# Side-chain replacements in a nanobody designed against a sulfurtransferase

The target is a sulfurtransferase from a Rhodospirillaceae bacterium.

Target sequence: MKSIAPAAALKLITAKTAMMIDVREADEYDYENIPGSLLQSLSFFDAELFPDLKDKTLIIMCKAGMRSAAVIKQLEEVGYSDIYNLEGGIVAWEEAKFETEGKKYEALDYQI

Starting nanobody, numbered sequentially along the chain: EVQLVESGGGLVQAGGSLRLSCVASGIIDEDYGMAWYRQPPGNERDWVATIEDGRPYYADSVKGRFTVSRDNAKNTLYLQMNSLEPEDTATYYCWDNSSKIWGQGTLVTVSS

Backbone model:
């Protein structure tokens, strides 16, 4: 299973040469997510219903890399090969001080 | 130092049940997830089930037959396997995401 560090992932997403897929639950995504990521929760994941993205570079992410590893295993079984696990998930992304968005910032967005 | 010890594997007839246990020795962070993987003879290690923040996730091939659970007081991960099929024959491995350690594996053989 291939992995990618947050800094390298950020470069690919910024260049629009990779797509980021968030496999966490919807409430986790709503609270805090990586801008531009697409939600495809593991709990509802079905490789047959997953969009045909075999011609794209995919970065699969979750909280800390475990749920994304489960999704990657299932996608590899149906022929995905240009697919990466985001090392350390959104936790490592935040540790690197990269941008996130979501309801987390609504409580902090006071009119001052 | 963290170690993971799986147990409960064995020989069972098709349609039977087994319960696997994975006991963690040492300090693990219960906020991180744990998972079961399996390696069929001559094949790659496949994802089976994950539990993270009390939420279980299952591969399609085991959904409805297997139940993952965790007893945090005993540092033990469980896998209840019902309606076993010959295709479930594999070495089953426990994974802890906080320590990033695999267990040694426990062999499950399902005969027809």
């Amino acid at each position: 299973m291939k992995s990618i560090a947050p800094a390298a992932a950020l470069k690919l997403i910024t260049a629009k040469t990779a797509m980021m897929i968030d496999v966490r639950e919807a409430d986790e995504y709503d609270y805090e997510n990586i801008p531009g990521s697409l939600l495809q929760s593991l709990s509802f994941f079905d490789a047959e219903l997953f969009p045909d993205l075999k011609d794209k570079t995919l970065i699969i992410m979750c909280k800390a890399g475990m749920r994304s590893a489960a999704v990657i295993k299932q996608l590899e079984e149906v022929g995905y090969s240009d697919i990466y696990n985001l090392e350390g998930g959104i936790v490592a992304w935040e540790e690197a001080k990269f941008e996130t968005e979501g309801k987390k910032y609504e409580a902090l967005d006071y009119q001052i | 130092e963290v170690q993971l010890v799986e147990s409960g594997g064995g020989l069972v007839q098709a349609g039977g049940s087994l319960r696997l246990s994975c006991v963690a020795s040492g300090i693990i962070d219960e906020d991180y997830g744990m998972a079961w993987y399996r390696q069929p003879p001559g094949n790659e290690r496949d994802w089976v089930a994950t539990i993270e923040d009390g939420r279980p996730y299952y591969a399609d091939s085991v959904k409805g037959r297997f139940t993952v659970s965790r007893d945090n007081a005993k540092n033990t991960l469980y896998l209840q396997m019902n309606s076993l099929e010959p295709e479930d024959t594999a070495t089953y491995y426990c994974w802890d995401n906080s320590s990033k350690i695999w267990g040694q594996g426990t062999l499950v053989t399902v005969s027809s």

All structures and effects described here come from computational prediction rather than measurement.

## 1. p.Tyr57Gln

With p.Tyr57Gln in CDR2, computed binding goes down sharply from the starting design. The binder's tyrosine hydrogen-bonds to target Glu25 and Arg67 and lies against Leu42, Ser43 and Arg67. The variant has no reliably predicted binding position. Since glutamine can also form hydrogen bonds, the missing aromatic ring is the likelier cause.

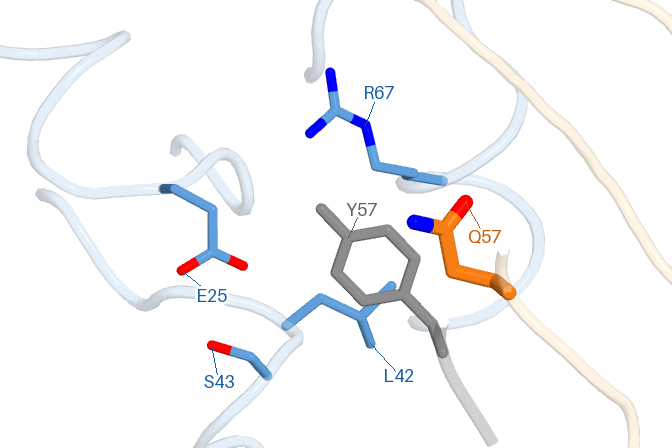
The p.Tyr57Gln site, with the old side chain in gray, the new one in orange, and target Glu25, Leu42, Ser43 and Arg67 in blue. Here and below, any dashes link polar atoms that lie close in one sampled model; only those that persist from model to model count as bonds in the text.

## 2. p.Asn97Thr

The CDR3 replacement p.Asn97Thr is expected to reduce affinity greatly. Binder Asn97 rests against target Met66, whereas the threonine variant cannot be placed with confidence. Threonine branches next to the backbone and lacks the amide, so it may fit poorly beside the methionine.

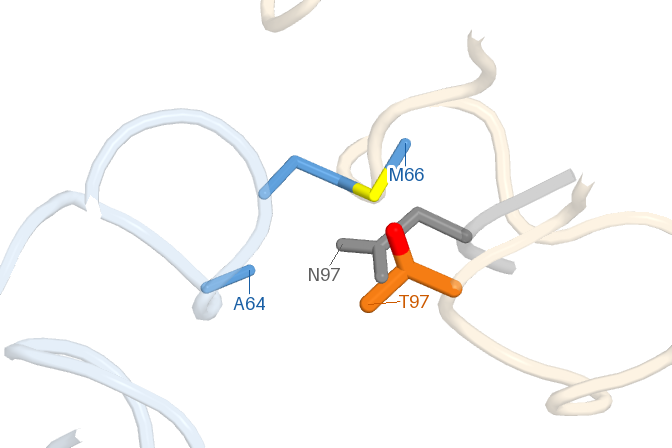
The p.Asn97Thr site beside target Ala64 and Met66.

## 3. p.Tyr32Trp + p.Tyr57Gln

The modelled interface deteriorates severely with p.Tyr32Trp + p.Tyr57Gln. In the running best, Tyr32 of CDR1 contacts target Ala64, but the variant's contacts are uncertain. Glutamine at binder position 57 causes a large loss by itself, so this round says little about tryptophan at 32.

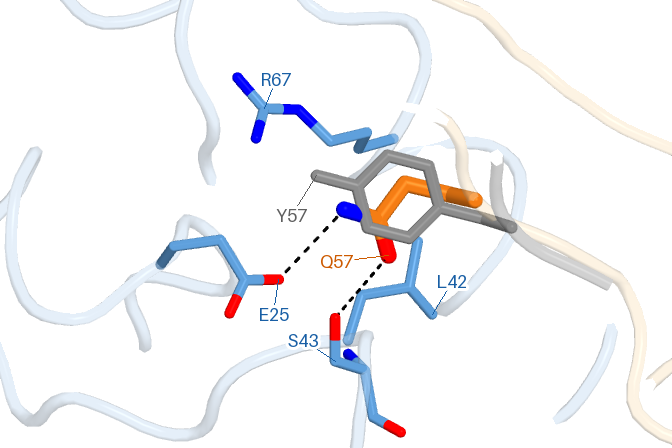
The p.Tyr57Gln site among target Glu25, Leu42, Ser43 and Arg67.

## 4. p.Glu52Lys + p.Asp53Trp

Predicted affinity decreases steeply with p.Glu52Lys + p.Asp53Trp in CDR2. Binder Glu52 lies against target Met66 and forms a salt bridge with Arg67, while binder Asp53 pairs with target Lys63. No dependable complex emerges for the variant. Removing both acids and adding a positive charge probably mismatches this basic patch, although the two effects cannot be separated here.

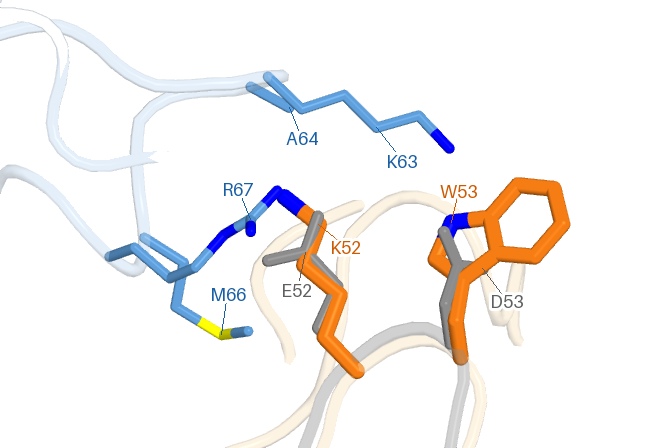
The p.Glu52Lys + p.Asp53Trp variant overlaid on the earlier pose, with target Lys63, Ala64, Met66 and Arg67.

## 5. p.Arg55Leu

For p.Arg55Leu, also in CDR2, computed binding probably goes down. The binder's arginine forms salt bridges with target Glu25 and Asp27, whereas leucine finds no consistent contact. A shorter, uncharged side chain seems to offer these acids little.

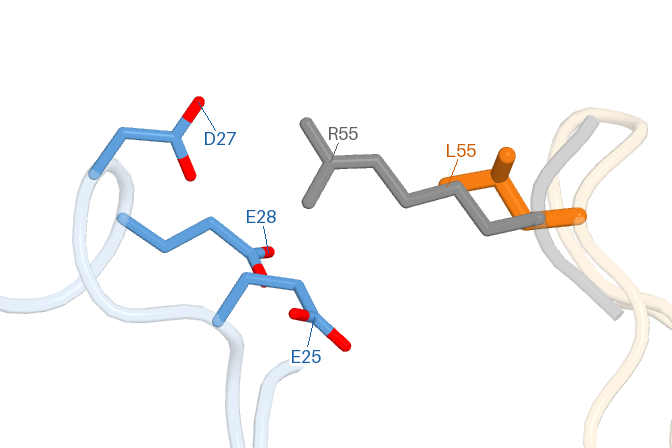
The p.Arg55Leu site with target Glu25, Asp27 and Glu28.

## 6. p.Asp53Val

The replacement p.Asp53Val is expected to hurt badly. Binder Asp53 sits near the like charge of target Glu28 but also pairs with Lys63, and with valine the nanobody's placement becomes uncertain. The salt bridge appears to outweigh any repulsion, though valine could also disturb the loop's shape.

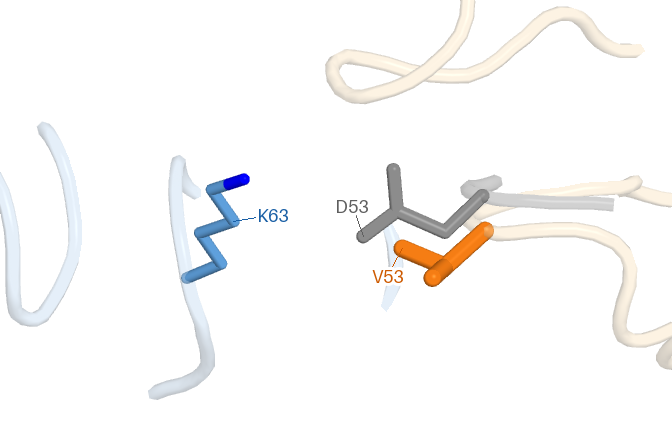
The p.Asp53Val site next to target Lys63.

## 7. p.Met34Trp + p.Glu52Tyr

Under p.Met34Trp + p.Glu52Tyr, the modelled interface deteriorates greatly. Met34 of CDR1 only grazes target Met66, while binder Glu52 supplies the salt bridge to target Arg67. The variant yields no trustworthy arrangement, and added bulk, lost charge or both could be responsible.

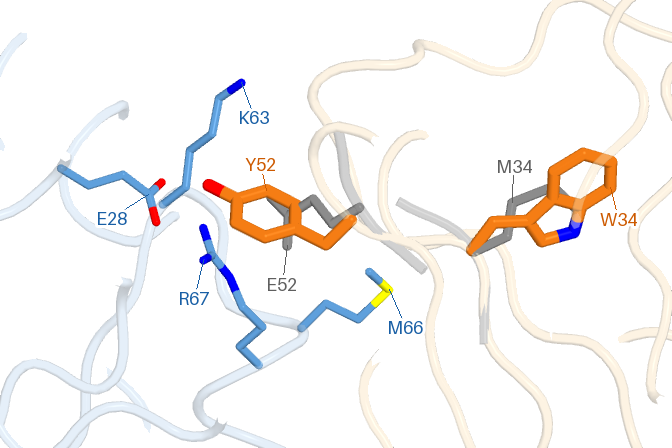
The p.Met34Trp + p.Glu52Tyr variant overlaid on the earlier pose, with target Glu28, Lys63, Met66 and Arg67.

## 8. p.Glu52Arg

Predicted affinity decreases sharply with p.Glu52Arg. The binder's acidic partner for target Arg67 becomes another arginine, and the complex is no longer reliably predicted. Repulsion is plausible, as with lysine in round 4, but losing the salt bridge might be enough.

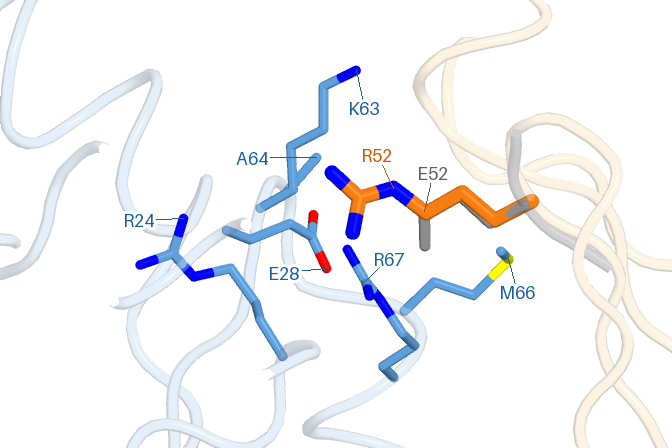
The p.Glu52Arg variant overlaid on the earlier pose, with target Arg24, Glu28, Lys63, Ala64, Met66 and Arg67.

## 9. p.Glu52Tyr

With p.Glu52Tyr alone, computed binding goes down steeply. Tyrosine cannot reproduce the salt bridge to target Arg67, and its own contacts remain unresolved. Neutral and positive replacements both fare poorly, suggesting a need for the acid, although all are also larger than glutamate. This replacement could by itself account for round 7.

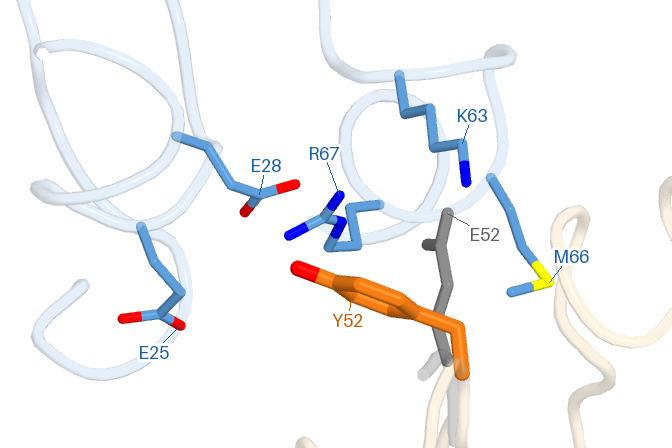
The p.Glu52Tyr variant overlaid on the earlier pose, with target Glu25, Glu28, Lys63, Met66 and Arg67.

## 10. p.Trp95Met

In CDR3, p.Trp95Met is expected to reduce affinity. The binder's tryptophan presses against target Met66, which the new methionine only brushes. A broad, rigid ring probably covers this hydrophobic side chain better than a thin, flexible chain does.

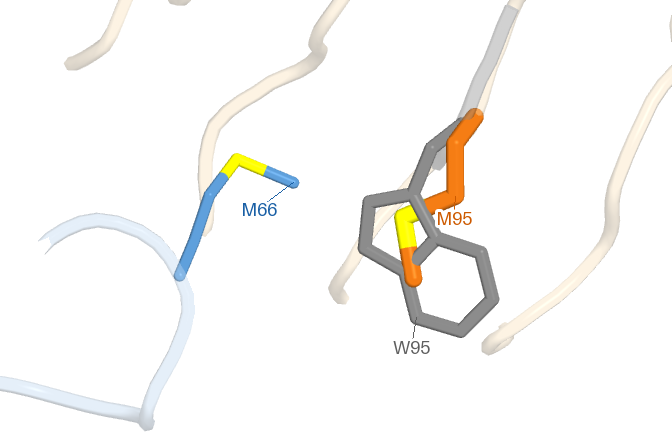
The p.Trp95Met site beside target Met66.

## 11. p.Asn97His

Predicted affinity is essentially unchanged by p.Asn97His, so the starting design remains the running best. Histidine keeps asparagine's contact with target Met66, adds packing against Ala64 and Gly65, and hydrogen-bonds to the Ala64 backbone. These additions bring no evident gain. The contrast with threonine suggests that the site accepts a planar polar group without branching near the backbone.

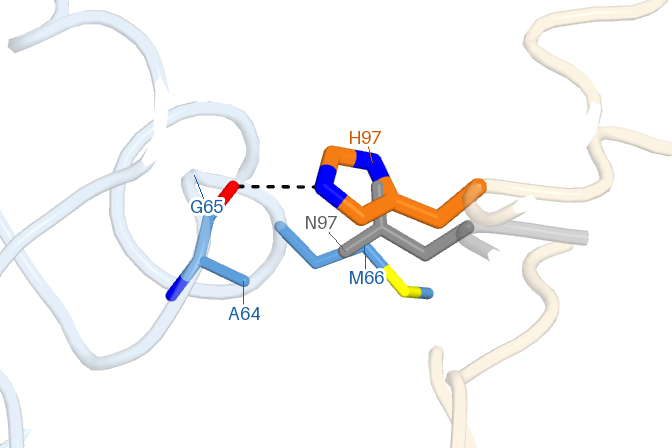
The p.Asn97His site with target Ala64, Gly65 and Met66.

## 12. p.Ala35Tyr

The CDR1 replacement p.Ala35Tyr makes the modelled interface deteriorate severely. Binder Ala35 lightly touches target Met66, and the tyrosine variant has no well-defined position on the target. There may be no room here for a large ring.

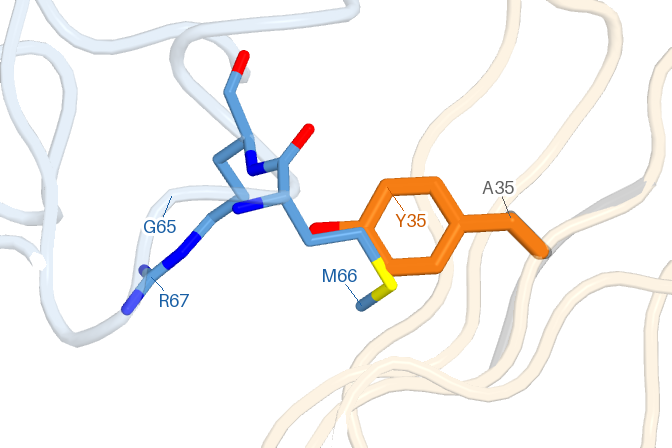
The p.Ala35Tyr variant overlaid on the earlier pose, with target Gly65, Met66 and Arg67.

## 13. p.Met34Asn

With p.Met34Asn in CDR1, computed binding goes up, and the variant becomes the running best. Old and new residues alike make only marginal contact with target Met66, so the contacts do not explain the gain.

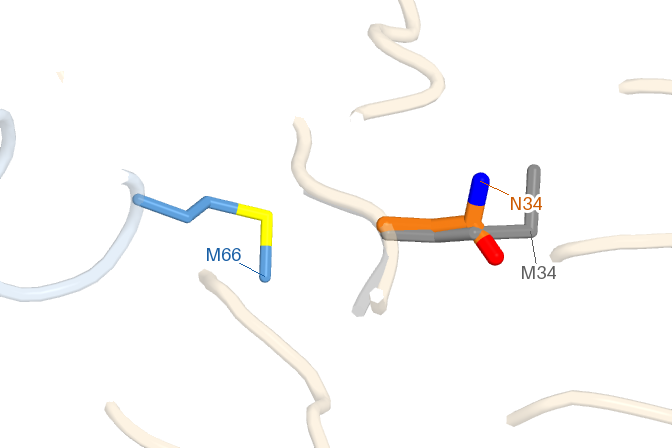
The p.Met34Asn site near target Met66.

## 14. p.Asp31Gln

Added to the Asn34 design, p.Asp31Gln in CDR1 is expected to hurt, and it is not kept. Both aspartate and glutamine scarcely reach target Lys63. A weak electrostatic attraction may be lost, but the contacts show no clear cause.

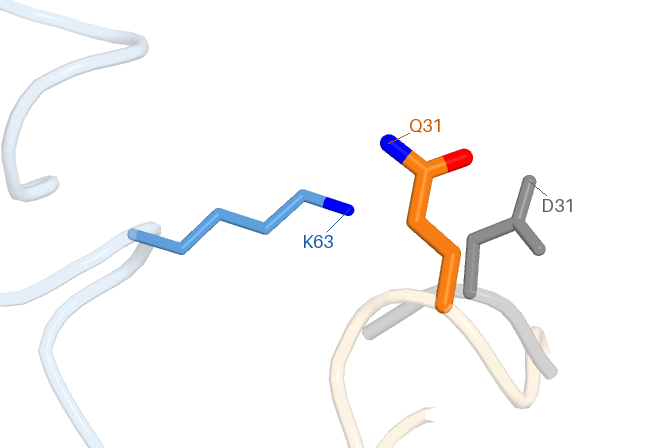
The p.Asp31Gln site near target Lys63.

## 15. p.Asp31Gln + p.Tyr57Phe

The modelled interface improves with p.Asp31Gln + p.Tyr57Phe, and both join Asn34 in the running best. Binder Phe57 still lies against target Arg67 but gives up tyrosine's hydrogen bonds and its contacts with Leu42 and Ser43. Binder Gln31 and Tyr32 now meet Val91 on a target helix, and Tyr32 hydrogen-bonds to target Glu95. In the framework, Trp47 trades target Lys73 and Gln74 for Arg67, while binder Asp46 escapes the like charge of target Glu77.

These changes suggest that the nanobody shifts, perhaps because the tyrosine hydroxyl no longer tethers it. Comparison with round 14 shows that phenylalanine is expected to help when Gln31 is present, but its effect alone is untested.

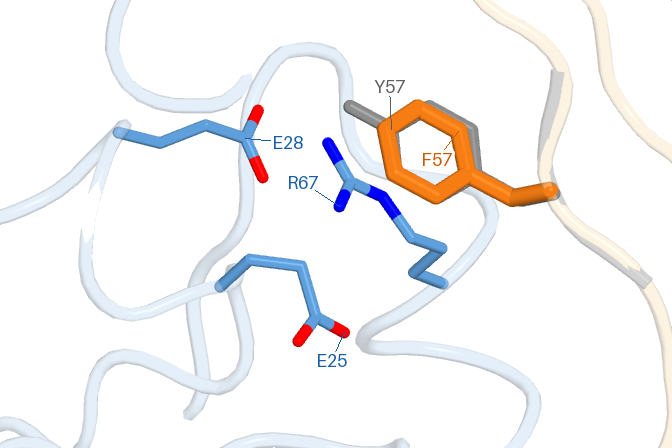
The p.Tyr57Phe site with target Glu25, Glu28 and Arg67, the old binder overlaid on the new pose.

## 16. p.Gly33Pro

Predicted affinity decreases greatly with p.Gly33Pro in CDR1, leaving the running best as it is. Glycine skims target Met66, whereas proline has no lasting contact. Binder Gln31 and Tyr32 lose their hold on target Val91, and the hydrogen bond to Glu95 disappears. Binder Asp46 and Asp53 also come near the target acids Glu77 and Glu28, respectively. Proline's restricted backbone probably prevents the loop shape that reaches the helix.

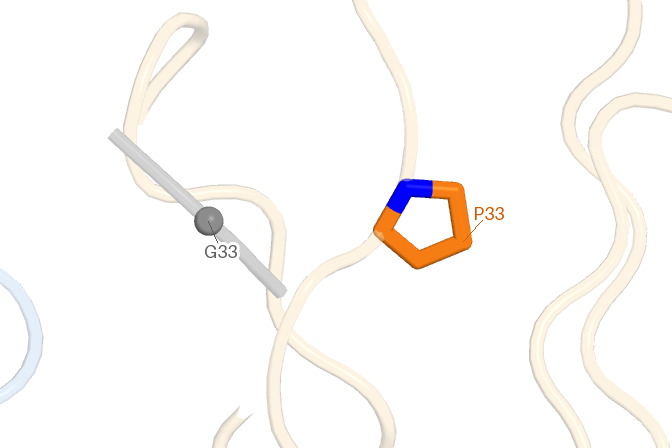
The p.Gly33Pro site, the old binder overlaid on the new pose, with no target residue close enough to draw.

## 17. p.Asn34Leu

The replacement p.Asn34Leu is expected to enhance affinity and is carried forward. Asparagine has a glancing contact with target Met66 and leucine has no persistent one, so direct contacts leave the gain unexplained. An indirect effect on CDR1 shape is possible.

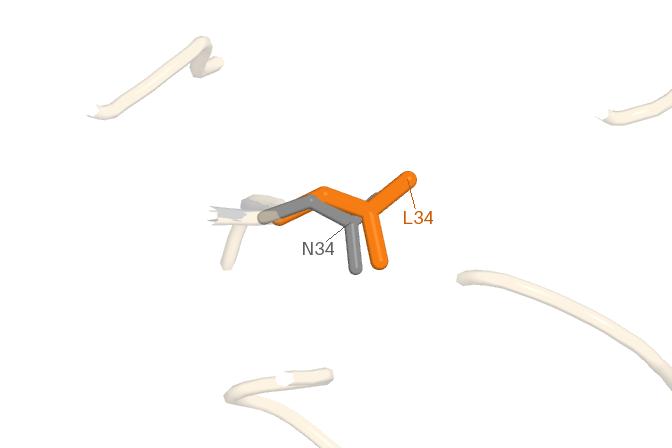
The p.Asn34Leu site, with no target residue near enough to show.

## The final design and what the predictions favor

The best design overall carries p.Asp31Gln + p.Met34Leu + p.Tyr57Phe. Its interface is confidently modelled, and its computed binding is far above that of the start.

Final sequence: EVQLVESGGGLVQAGGSLRLSCVASGIIDEQYGLAWYRQPPGNERDWVATIEDGRPFYADSVKGRFTVSRDNAKNTLYLQMNSLEPEDTATYYCWDNSSKIWGQGTLVTVSS

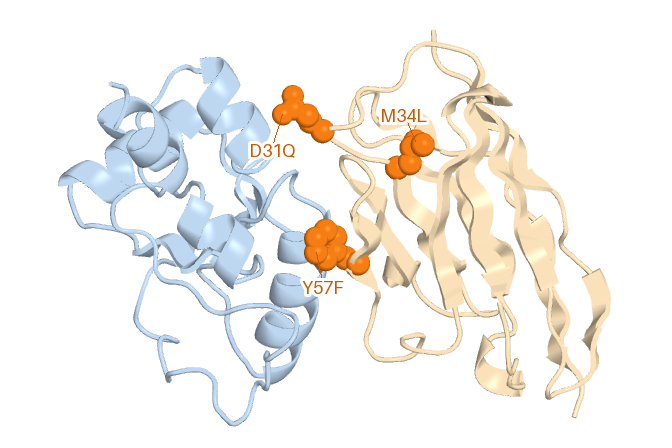
The whole final complex, with the target pale blue, the binder pale orange and side chains that differ from the start as orange spheres.

The predictions favor a binder that surrounds target Met66 and Arg67 and matches the nearby charges. In CDR2, this means acids at 52 and 53 for target Arg67 and Lys63, and probably arginine at 55 for target Asp27. Binder position 57 calls for an aromatic ring against target Arg67, preferably phenylalanine when paired with Gln31.

Target Met66 is covered by binder Thr50, Glu52 and Asn97, the last also hydrogen-bonding to the target's Ala64 backbone. In the starting design, histidine serves equally at 97, and tryptophan is preferred to methionine at 95, though Trp95 is not among the main final contacts. Framework Trp47 lies against target Leu42, Arg67 and Ala70, and binder Asp46 pairs with target Lys73, but neither is tested by replacement.

In CDR1, the favored arrangement brings Gln31 and Tyr32 to the target helix bearing Val91 and Glu95, with leucine at binder position 34. The predictions argue against removing the CDR2 acids or the ring at 57, and against proline at 33, a bulky ring at 35 or threonine at 97.